Designing an antibody Fv against a Rhizobium toxin

Target, a toxin from Rhizobium (possibly one domain of it): MSYRLTRRAADNIREIYRRGTEIFGEAQAEAYHLHLEYVFELIADNPQISPERTEITPPARVHPAGSHLVIYRLKDNGDVIIIAVPNARADWQDNFG

Starting Fv, numbered sequentially along each chain: VH: QVQLVESGGGLIQPGGSLRLSCAASGFSFRRYAMSWVRQAPGKGLEWVSVIKKNSNTYYADSVKGRFTISRDNSKNTLYLQMNSLRAEDTAVYYCARVFLGIIFKIYWGQGTLVTVSS VL: QSALTQPPSASGSPGQSVTISCTGTSSDVDYIDAVSWYQQHPGKAPKLMIYEASYRASGVPDRFSGSKSGNTASLTVSGLQAEDEADYYCSSYADDVNKIVFGGGTKLTVL

Backbone model:
Amino acid sequence: MSYRLTRRAADNIREIYRRGTEIFGEAQAEAYHLHLEYVFELIADNPQISPERTEITPPARVHPAGSHLVIYRLKDNGDVIIIAVPNARADWQDNFG
Amino acid sequence: QVQLVESGGGLIQPGGSLRLSCAASGFSFRRYAMSWVRQAPGKGLEWVSVIKKNSNTYYADSVKGRFTISRDNSKNTLYLQMNSLRAEDTAVYYCARVFLGIIFKIYWGQGTLVTVSS
Amino acid sequence: QSALTQPPSASGSPGQSVTISCTGTSSDVDYIDAVSWYQQHPGKAPKLMIYEASYRASGVPDRFSGSKSGNTASLTVSGLQAEDEADYYCSSYADDVNKIVFGGGTKLTVL
């Protein structure tokens, strides 16, 4: 199983790294980034680890990663698409219908 | 301190073989991709090979089939086995720690010189 | 070929600003929108200056700045100083083919 990132997810990850570097320093930002990659790999290896949330339009799966959420869906072939990585305390649902 | 110390460079005849080593310290070696980058005298930087943290390997077309990258996470050591060496392989070879993906950065070792000459 | 194109040379007088371009010439390298910039003095290993097109690495003076527009990244050195005389390389990662790509390098001369 493999995963792909949308442009939005990639931009989310870049901003997390940039702000993490400014606030906590480069070493901490790198460690957090490696943790996010680990969670993406975990989701890719076990795509149904989080249930599908049908109250979201279109339906998506939501998995926690540190202070963020990983919003993802499965393609018909079982591949994982990481849609966004919003802050867990943000109004992330506003961007999903 | 992050340190990358290359060794194993030297003078070798065309057709010969050489194995480079890179001792890594000061970071969690197994969590990073590692790479070799070379620089022929007076020339630019040329990527040679990368090994990802899952041990998948990728090569520049110019070395594919002749060079083999490997790593030993228990020794924090990166290797480059170079076979069927040619004069155009003459270069300083840099060990590199690579932060690979959406964020892309290279941290460089000091380099080791390989000279392939009769 | 997955090439990043840089001018072979650039020059400026002390105190001036110099901009070095890095232009993608292959569709295979545009999956990663971020480039990184490396400074190399003669006989030395390259040193990371800018990553993610515009972020300075730790310890890099703020007279070094980076930007990106379309398929071109730019490194600007303002307030040019003698120690800025070096070779500068851009680099990117083409993740669809798992290849690291370097530009040809730019020799910056301080006049």
């Amino acid at each position: 199983m493999s995963y792909r990132l949308t442009r939005r997810a990639a931009d989310n990850i870049r901003e997390i790294y940039r702000r993490g570097t400014e606030i906590f320093g480069e070493a901490q930002a790198e460690a957090y980034h490696l943790h996010l990659e680990y969670v993406f790999e975990l989701i890719a290896d076990n795509p149904q680890i989080s249930p599908e949330r049908t109250e979201i339009t279109p339906p998506a799966r939501v998995h926690p990663a540190g202070s963020h959420l990983v919003i993802y869906r499965l393609k018909d072939n079982g591949d994982v698409i990481i849609i966004a990585v919003p802050n867990a305390r943000a109004d992330w649902q506003d961007n999903f219908g | 301190q992050v340190q990358l110390v290359e060794s194993g460079g030297g003078l070798i005849q065309p057709g010969g073989s050489l194995r480079l080593s890179c001792a890594a310290s000061g970071f969690s070696f197994r969590r990073y991709a590692m790479s070799w980058v070379r620089q022929a005298p007076g020339k630019g930087l040329e990527w040679v090979s990368v090994i990802k943290k899952n041990s998948n390997t990728y090569y520049a077309d110019s070395v594919k089939g002749r060079f083999t990258i490997s790593r030993d996470n228990s020794k924090n050591t990166l290797y480059l086995q170079m076979n069927s060496l040619r004069a155009e392989d003459t270069a300083v070879y840099y060990c590199a720690r690579v932060f690979l993906g959406i964020i892309f950065k290279i941290y460089w070792g000091q380099g080791t010189l390989v000279t392939v000459s009769s | 070929q997955s090439a990043l194109t840089q001018p072979p040379s650039a020059s400026g007088s002390p105190g001036q600003s110099v901009t070095i371009s890095c232009t993608g010439t292959s569709s295979d390298v545009d999956y990663i929108d971020a480039v990184s910039w490396y400074q190399q003095h003669p006989g030395k290993a390259p040193k990371l200056m800018i990553y993610e097109a515009s972020y300075r690495a730790s310890g890099v003076p703020d007279r070094f700045s980076g930007s990106k527009s379309g398929n071109t990244a730019s490194l600007t050195v303002s307030g040019l100083q003698a120690e800025d005389e070096a070779d500068y390389y851009c680099s990117s990662y083409a993740d669809d083919v798992n290849k690291i790509v370097f530009g040809g390098g730019t020799k910056l001369t301080v006049l």

All structures and binding effects described here come from a structure prediction model, and none is a laboratory measurement.

Problem. Heavy-chain Ile103 sits in CDR-H3. What does the mutation I103S do to the starting design?

Solution. Predicted affinity falls sharply. Isoleucine rests against target Arg14, Tyr17 and His33, and with serine the model can no longer place the antibody reliably. A small polar side chain probably cannot cover the two rings and the hydrocarbon stretch of the arginine.

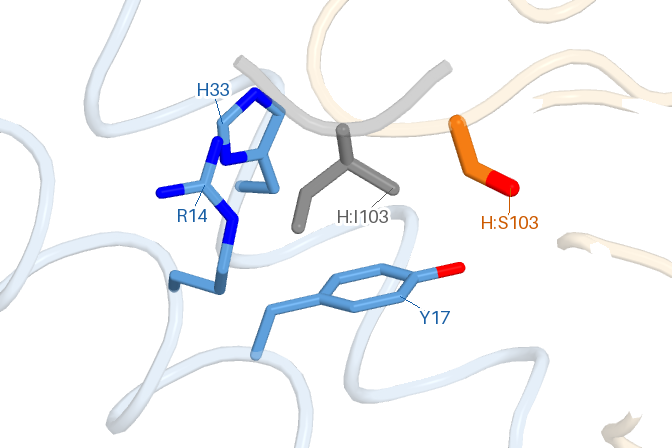
Heavy-chain I103S, with the old side chain in gray, the new one in orange, and target Arg14, Tyr17 and His33 in blue. Only one of the repeated predictions is pictured each time, with dashes for its possible hydrogen bonds; the text follows the consensus of the predictions, so the two can differ.

Problem. How does a candidate with a negative charge at that position, heavy-chain I103E, fare?

Solution. It is far less likely to bind, by the model, and has no dependable binding arrangement. Glutamate could in principle pair with target Arg14, but it gives up the nonpolar packing of isoleucine, and burying a charge is costly.

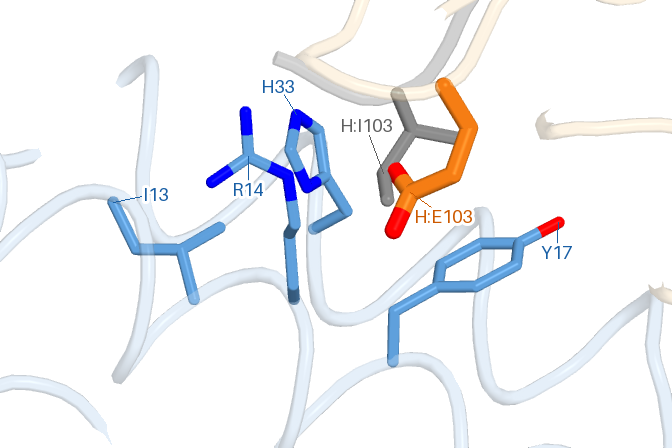
Heavy-chain I103E near target Ile13, Arg14, Tyr17 and His33.

Problem. What happens when heavy-chain F99G removes a ring from CDR-H3?

Solution. Predicted affinity holds about steady. Phe99 lies against target Tyr17, Glu30, His33 and Leu34, while glycine makes no lasting contact. However, heavy-chain Leu100 now packs against target Glu30 and His33 and forms a backbone hydrogen bond with the histidine, which may make up for the loss. The starting design remains the current lead.

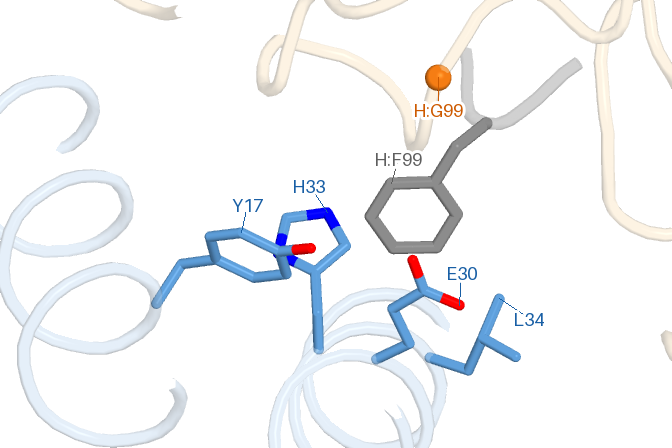
Heavy-chain F99G near target Tyr17, Glu30, His33 and Leu34.

Problem. Light-chain Tyr51 is a framework residue. What is the effect of Y51A?

Solution. The candidate is about as likely to bind as the current lead, by the model, and is not kept. Alanine loses the tyrosine's contact with target Tyr17, and heavy-chain Phe99 also parts from that residue. Neither contact appears essential.

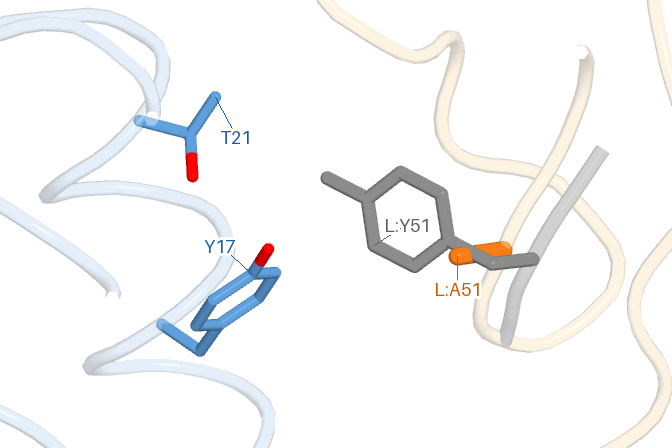
Light-chain Y51A near target Tyr17 and Thr21.

Problem. How does heavy-chain K105I, in CDR-H3, compare with the current lead?

Solution. It is predicted to diminish binding severely. Lys105 forms salt bridges with target Glu26 and Glu30 and a hydrogen bond with target Tyr17. Isoleucine can do none of this, and the modelled complex becomes uncertain. These two acidic residues seem to need a positive partner.

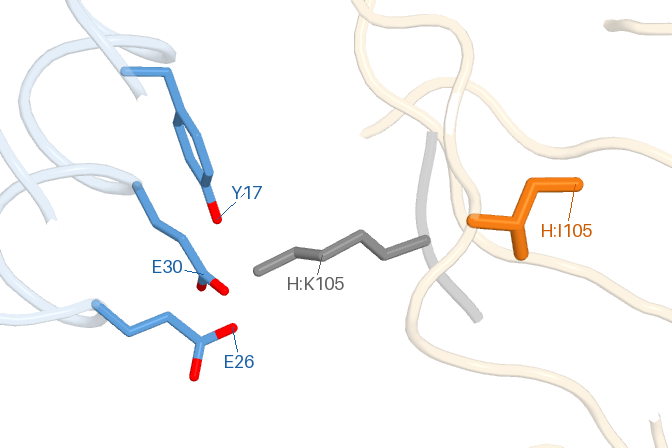
Heavy-chain K105I near target Tyr17, Glu26 and Glu30.

Problem. What does an aromatic side chain do in heavy-chain I103Y?

Solution. Predicted affinity drops steeply. The packing of isoleucine against target Arg14, Tyr17 and His33 gives way to a complex the model cannot settle on. Taken with serine and glutamate, tyrosine suggests that this site needs both nonpolar character and a particular shape, and that a broad ring fits poorly.

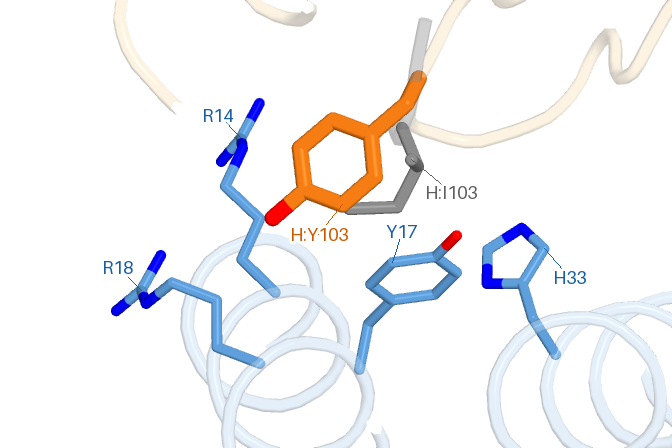
Heavy-chain I103Y near target Arg14, Tyr17, Arg18 and His33.

Problem. What follows from a branched side chain in the framework, light-chain Y51I?

Solution. Predicted affinity rises, and this candidate becomes the current lead. Isoleucine packs against target Tyr17 as tyrosine did, while heavy-chain Phe99 loses its contact there. Since alanine was neutral, simply removing the ring is not enough. A compact nonpolar side chain that still reaches target Tyr17 may fit best, though the contacts alone do not show why.

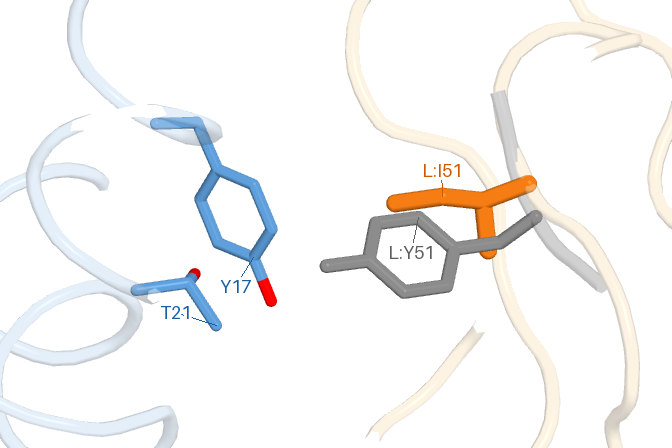
Light-chain Y51I near target Tyr17 and Thr21.

Problem. With Y51I carried forward, how does heavy-chain R97Y at the base of CDR-H3 perform?

Solution. The mutation is predicted to diminish binding. Arg97 forms a salt bridge with target Glu30, whereas tyrosine finds no stable contact with the target. Losing a positive partner for that glutamate is the likely cost.

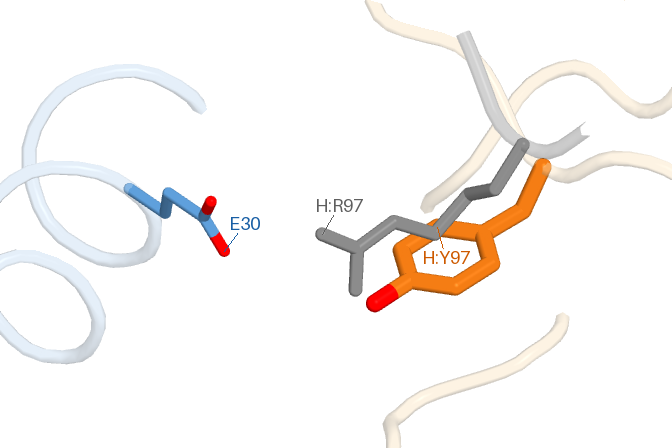
Heavy-chain R97Y near target Glu30.

Problem. Heavy-chain Y32K places a positive charge in CDR-H1. What is the result?

Solution. This candidate is much less likely to bind, by the model. Tyr32 hydrogen-bonds to target Glu30 and packs against target Leu34. Lysine keeps the packing, but loses the hydrogen bond and forms no salt bridge in its place. Heavy-chain Phe99 also leaves target Leu34. A positive charge near Glu30 apparently cannot stand in for a well-placed ring and hydroxyl.

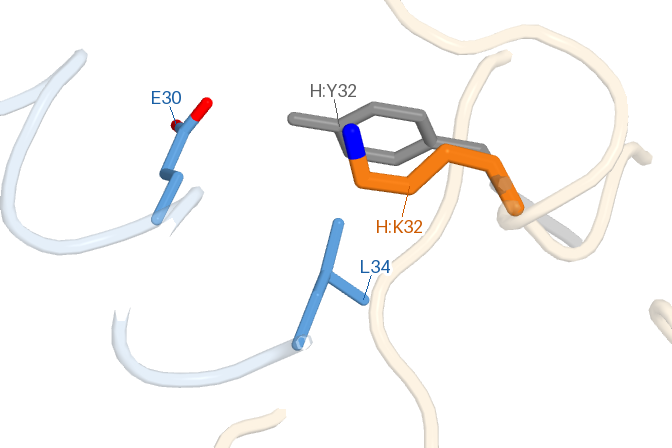
Heavy-chain Y32K near target Glu30 and Leu34.

Problem. How does heavy-chain F99L compare with the current lead?

Solution. It is predicted to boost binding, so the current lead now carries both light-chain Y51I and heavy-chain F99L. Leucine retains the packing against target Glu30 and Leu34 but drops the contact with target His33. Heavy-chain Lys105 stops packing against Glu30 while keeping its salt bridge. These losses do not explain the gain. Given that glycine was tolerated too, the ring seems dispensable, and leucine may simply sit more comfortably.

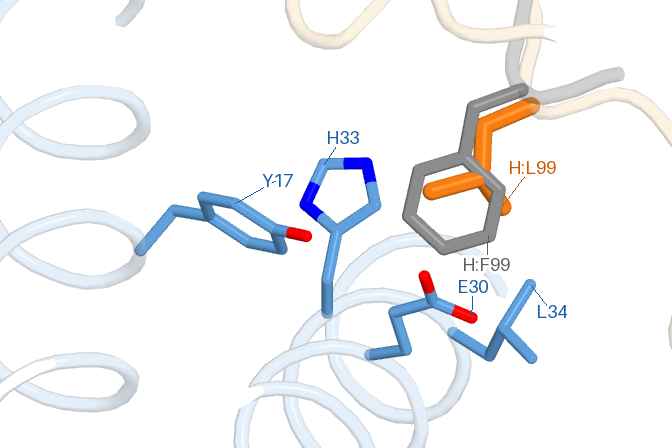
Heavy-chain F99L near target Tyr17, Glu30, His33 and Leu34.

Problem. What does light-chain E52Y, in CDR-L2, change?

Solution. Predicted affinity barely moves, and the current lead stays. Glu52 both packs against target Arg14 and forms a salt bridge with it, while tyrosine only packs. Heavy-chain Ile102 gains a backbone hydrogen bond to that arginine, and light-chain Tyr55 loses its backbone hydrogen bond to target Arg18 and its contact with Thr21. The changes may roughly cancel.

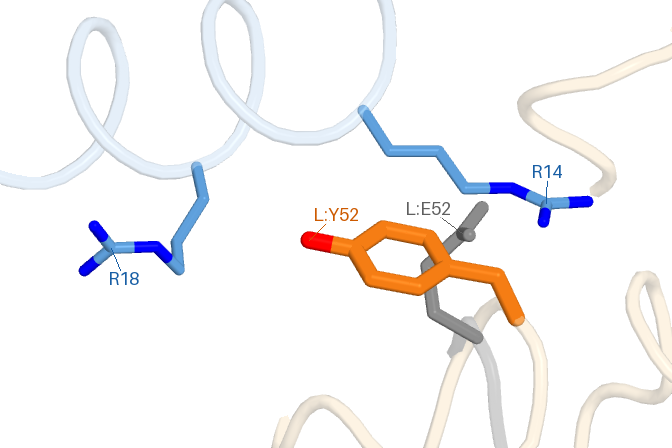
Light-chain E52Y near target Arg14 and Arg18.

Problem. What comes of heavy-chain R31Y in CDR-H1?

Solution. By the model, the candidate is neither more nor less likely to bind, and it is set aside. Arg31 only grazes target Leu34 and His35, and tyrosine just brushes Leu34. Light-chain Tyr55 also loses contact with target Thr21. Position 31 probably has too little contact for its chemistry to matter much.

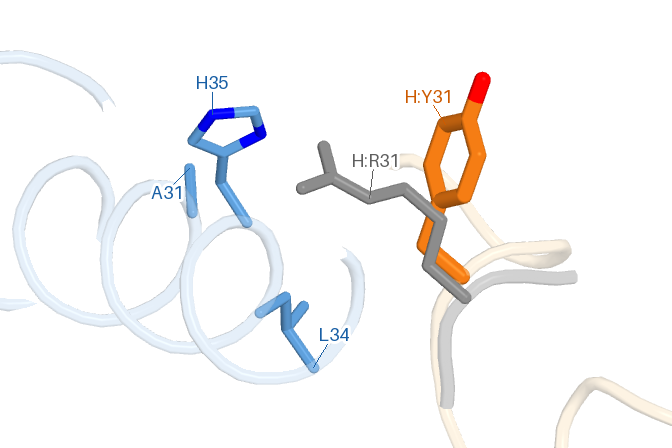
Heavy-chain R31Y near target Ala31, Leu34 and His35.

Problem. Light-chain D33L removes a charge from CDR-L1. How does it fare?

Solution. Predicted affinity is essentially unchanged, so the mutation is not adopted. Asp33 forms a salt bridge with target Arg7, and leucine makes no consistent contact. Light-chain Asp30 takes over the bridge, which may cushion the loss. Light-chain Tyr55 also gives up its hydrogen bond to the backbone of target Arg18.

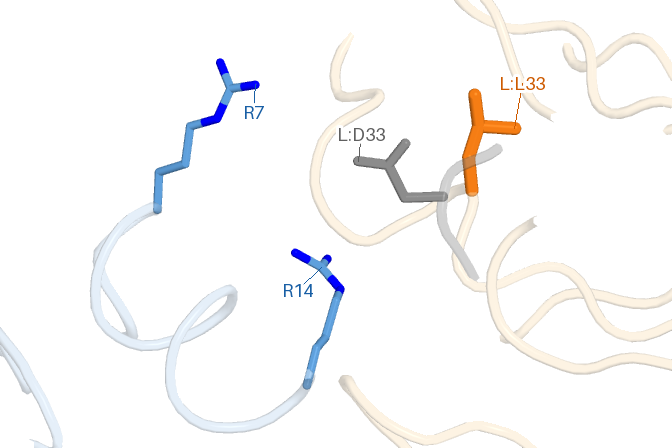
Light-chain D33L near target Arg7 and Arg14.

Problem. What is the effect of exchanging one positive residue for another in heavy-chain R31K?

Solution. The mutation is predicted to leave binding much as it is, and the current lead stands. Lysine skims target Leu34 and no longer reaches His35. Elsewhere, salt bridges vanish between heavy-chain Lys53 and target Glu41 and between light-chain Asp33 and target Arg7, as does the packing of light-chain Tyr55 against target Thr21. This suggests those contacts contribute little.

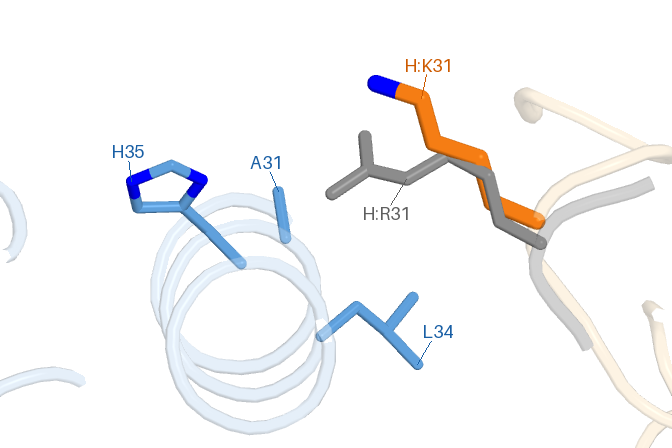
Heavy-chain R31K near target Ala31, Leu34 and His35.

Problem. How does a smaller ring in CDR-L2, light-chain Y55H, perform?

Solution. Predicted affinity stays level, and the candidate is not carried forward. Tyr55 packs against target Arg18 and Thr21 and hydrogen-bonds to the Arg18 backbone. Histidine keeps only the packing against Arg18, which seems sufficient.

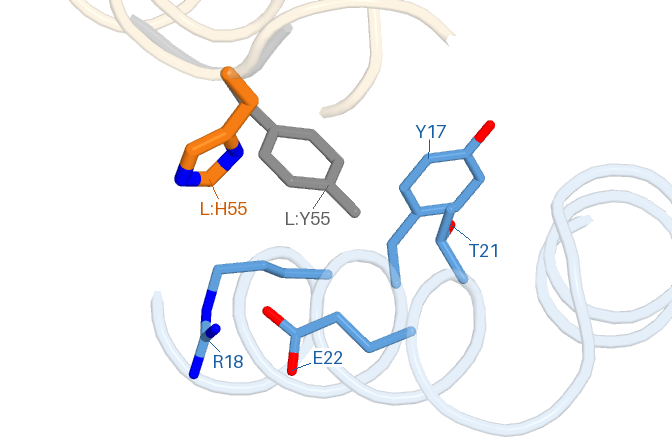
Light-chain Y55H near target Tyr17, Arg18, Thr21 and Glu22.

Problem. What does a neutral polar side chain do in heavy-chain Y32Q?

Solution. The candidate is less likely to bind, by the model. Tyrosine's hydrogen bond to target Glu30 and its packing against Leu34 dwindle to glancing contacts. Heavy-chain Tyr107 gains hydrogen bonds to target Glu26 and Glu30, which may explain why the loss is milder than with lysine. Both results point to tyrosine serving two target residues at once.

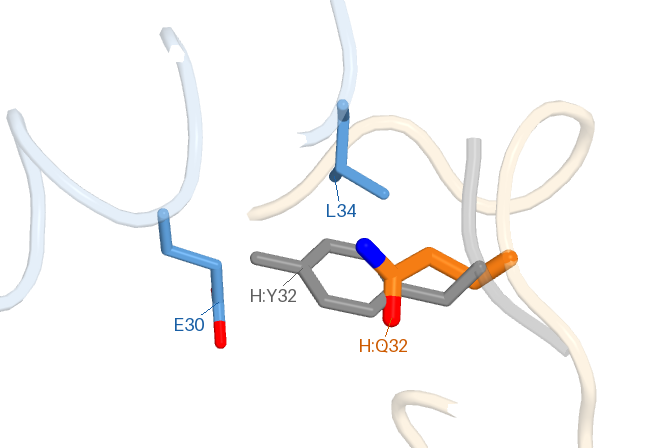
Heavy-chain Y32Q near target Glu30 and Leu34.

Problem. How does heavy-chain K105I behave now that the current lead carries Y51I and F99L?

Solution. Predicted affinity again falls sharply. Without the lysine's salt bridges to target Glu26 and Glu30 and its hydrogen bond to Tyr17, the model finds no trustworthy placement. The two retained mutations do not relieve the dependence on this residue.

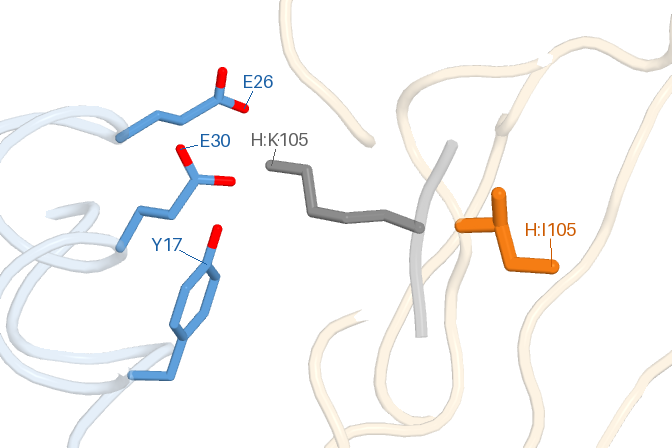
Heavy-chain K105I in the updated design, near target Tyr17, Glu26 and Glu30.

The best design overall combines light-chain Y51I with heavy-chain F99L. By the model, it is far more likely to bind than the starting design, and its interface is predicted with confidence.

Final design: VH: QVQLVESGGGLIQPGGSLRLSCAASGFSFRRYAMSWVRQAPGKGLEWVSVIKKNSNTYYADSVKGRFTISRDNSKNTLYLQMNSLRAEDTAVYYCARVLLGIIFKIYWGQGTLVTVSS VL: QSALTQPPSASGSPGQSVTISCTGTSSDVDYIDAVSWYQQHPGKAPKLMIIEASYRASGVPDRFSGSKSGNTASLTVSGLQAEDEADYYCSSYADDVNKIVFGGGTKLTVL

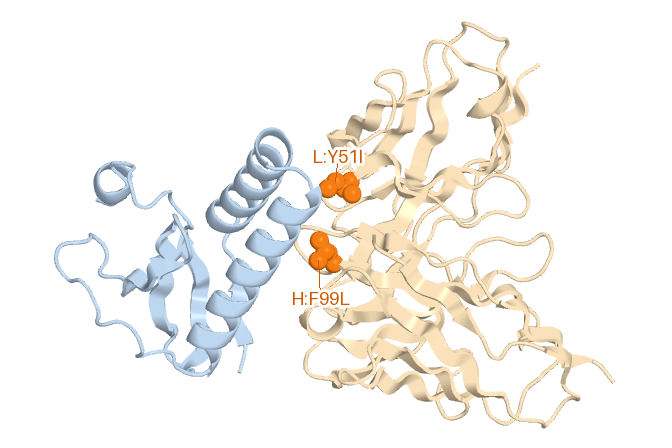
The whole final complex, with the target in pale blue, the binder in pale orange, and the side chains that differ from the start as orange spheres.

Against this largely helical surface, the predictions favor a binder that satisfies the acidic pair, target Glu26 and Glu30. That calls for lysine at heavy-chain 105, arginine at heavy-chain 97, and tyrosine at heavy-chain 32, which also covers target Leu34. They also favor branched nonpolar side chains alongside: isoleucine at heavy-chain 103 against target Arg14, Tyr17 and His33, isoleucine at light-chain 51 against target Tyr17, and leucine at heavy-chain 99 against target Glu30 and Leu34. Heavy-chain Ile102 packs against target Leu5, Ala10, Ile13 and Arg14, but its importance is untested.

Heavy-chain 31 and light-chain 33, 52 and 55 tolerate the mutations tried. The predictions argue against small polar, acidic or bulky aromatic residues at heavy-chain 103, against removing the positive charge at heavy-chain 97 or 105, and against trading heavy-chain Tyr32 for a flexible polar or charged side chain.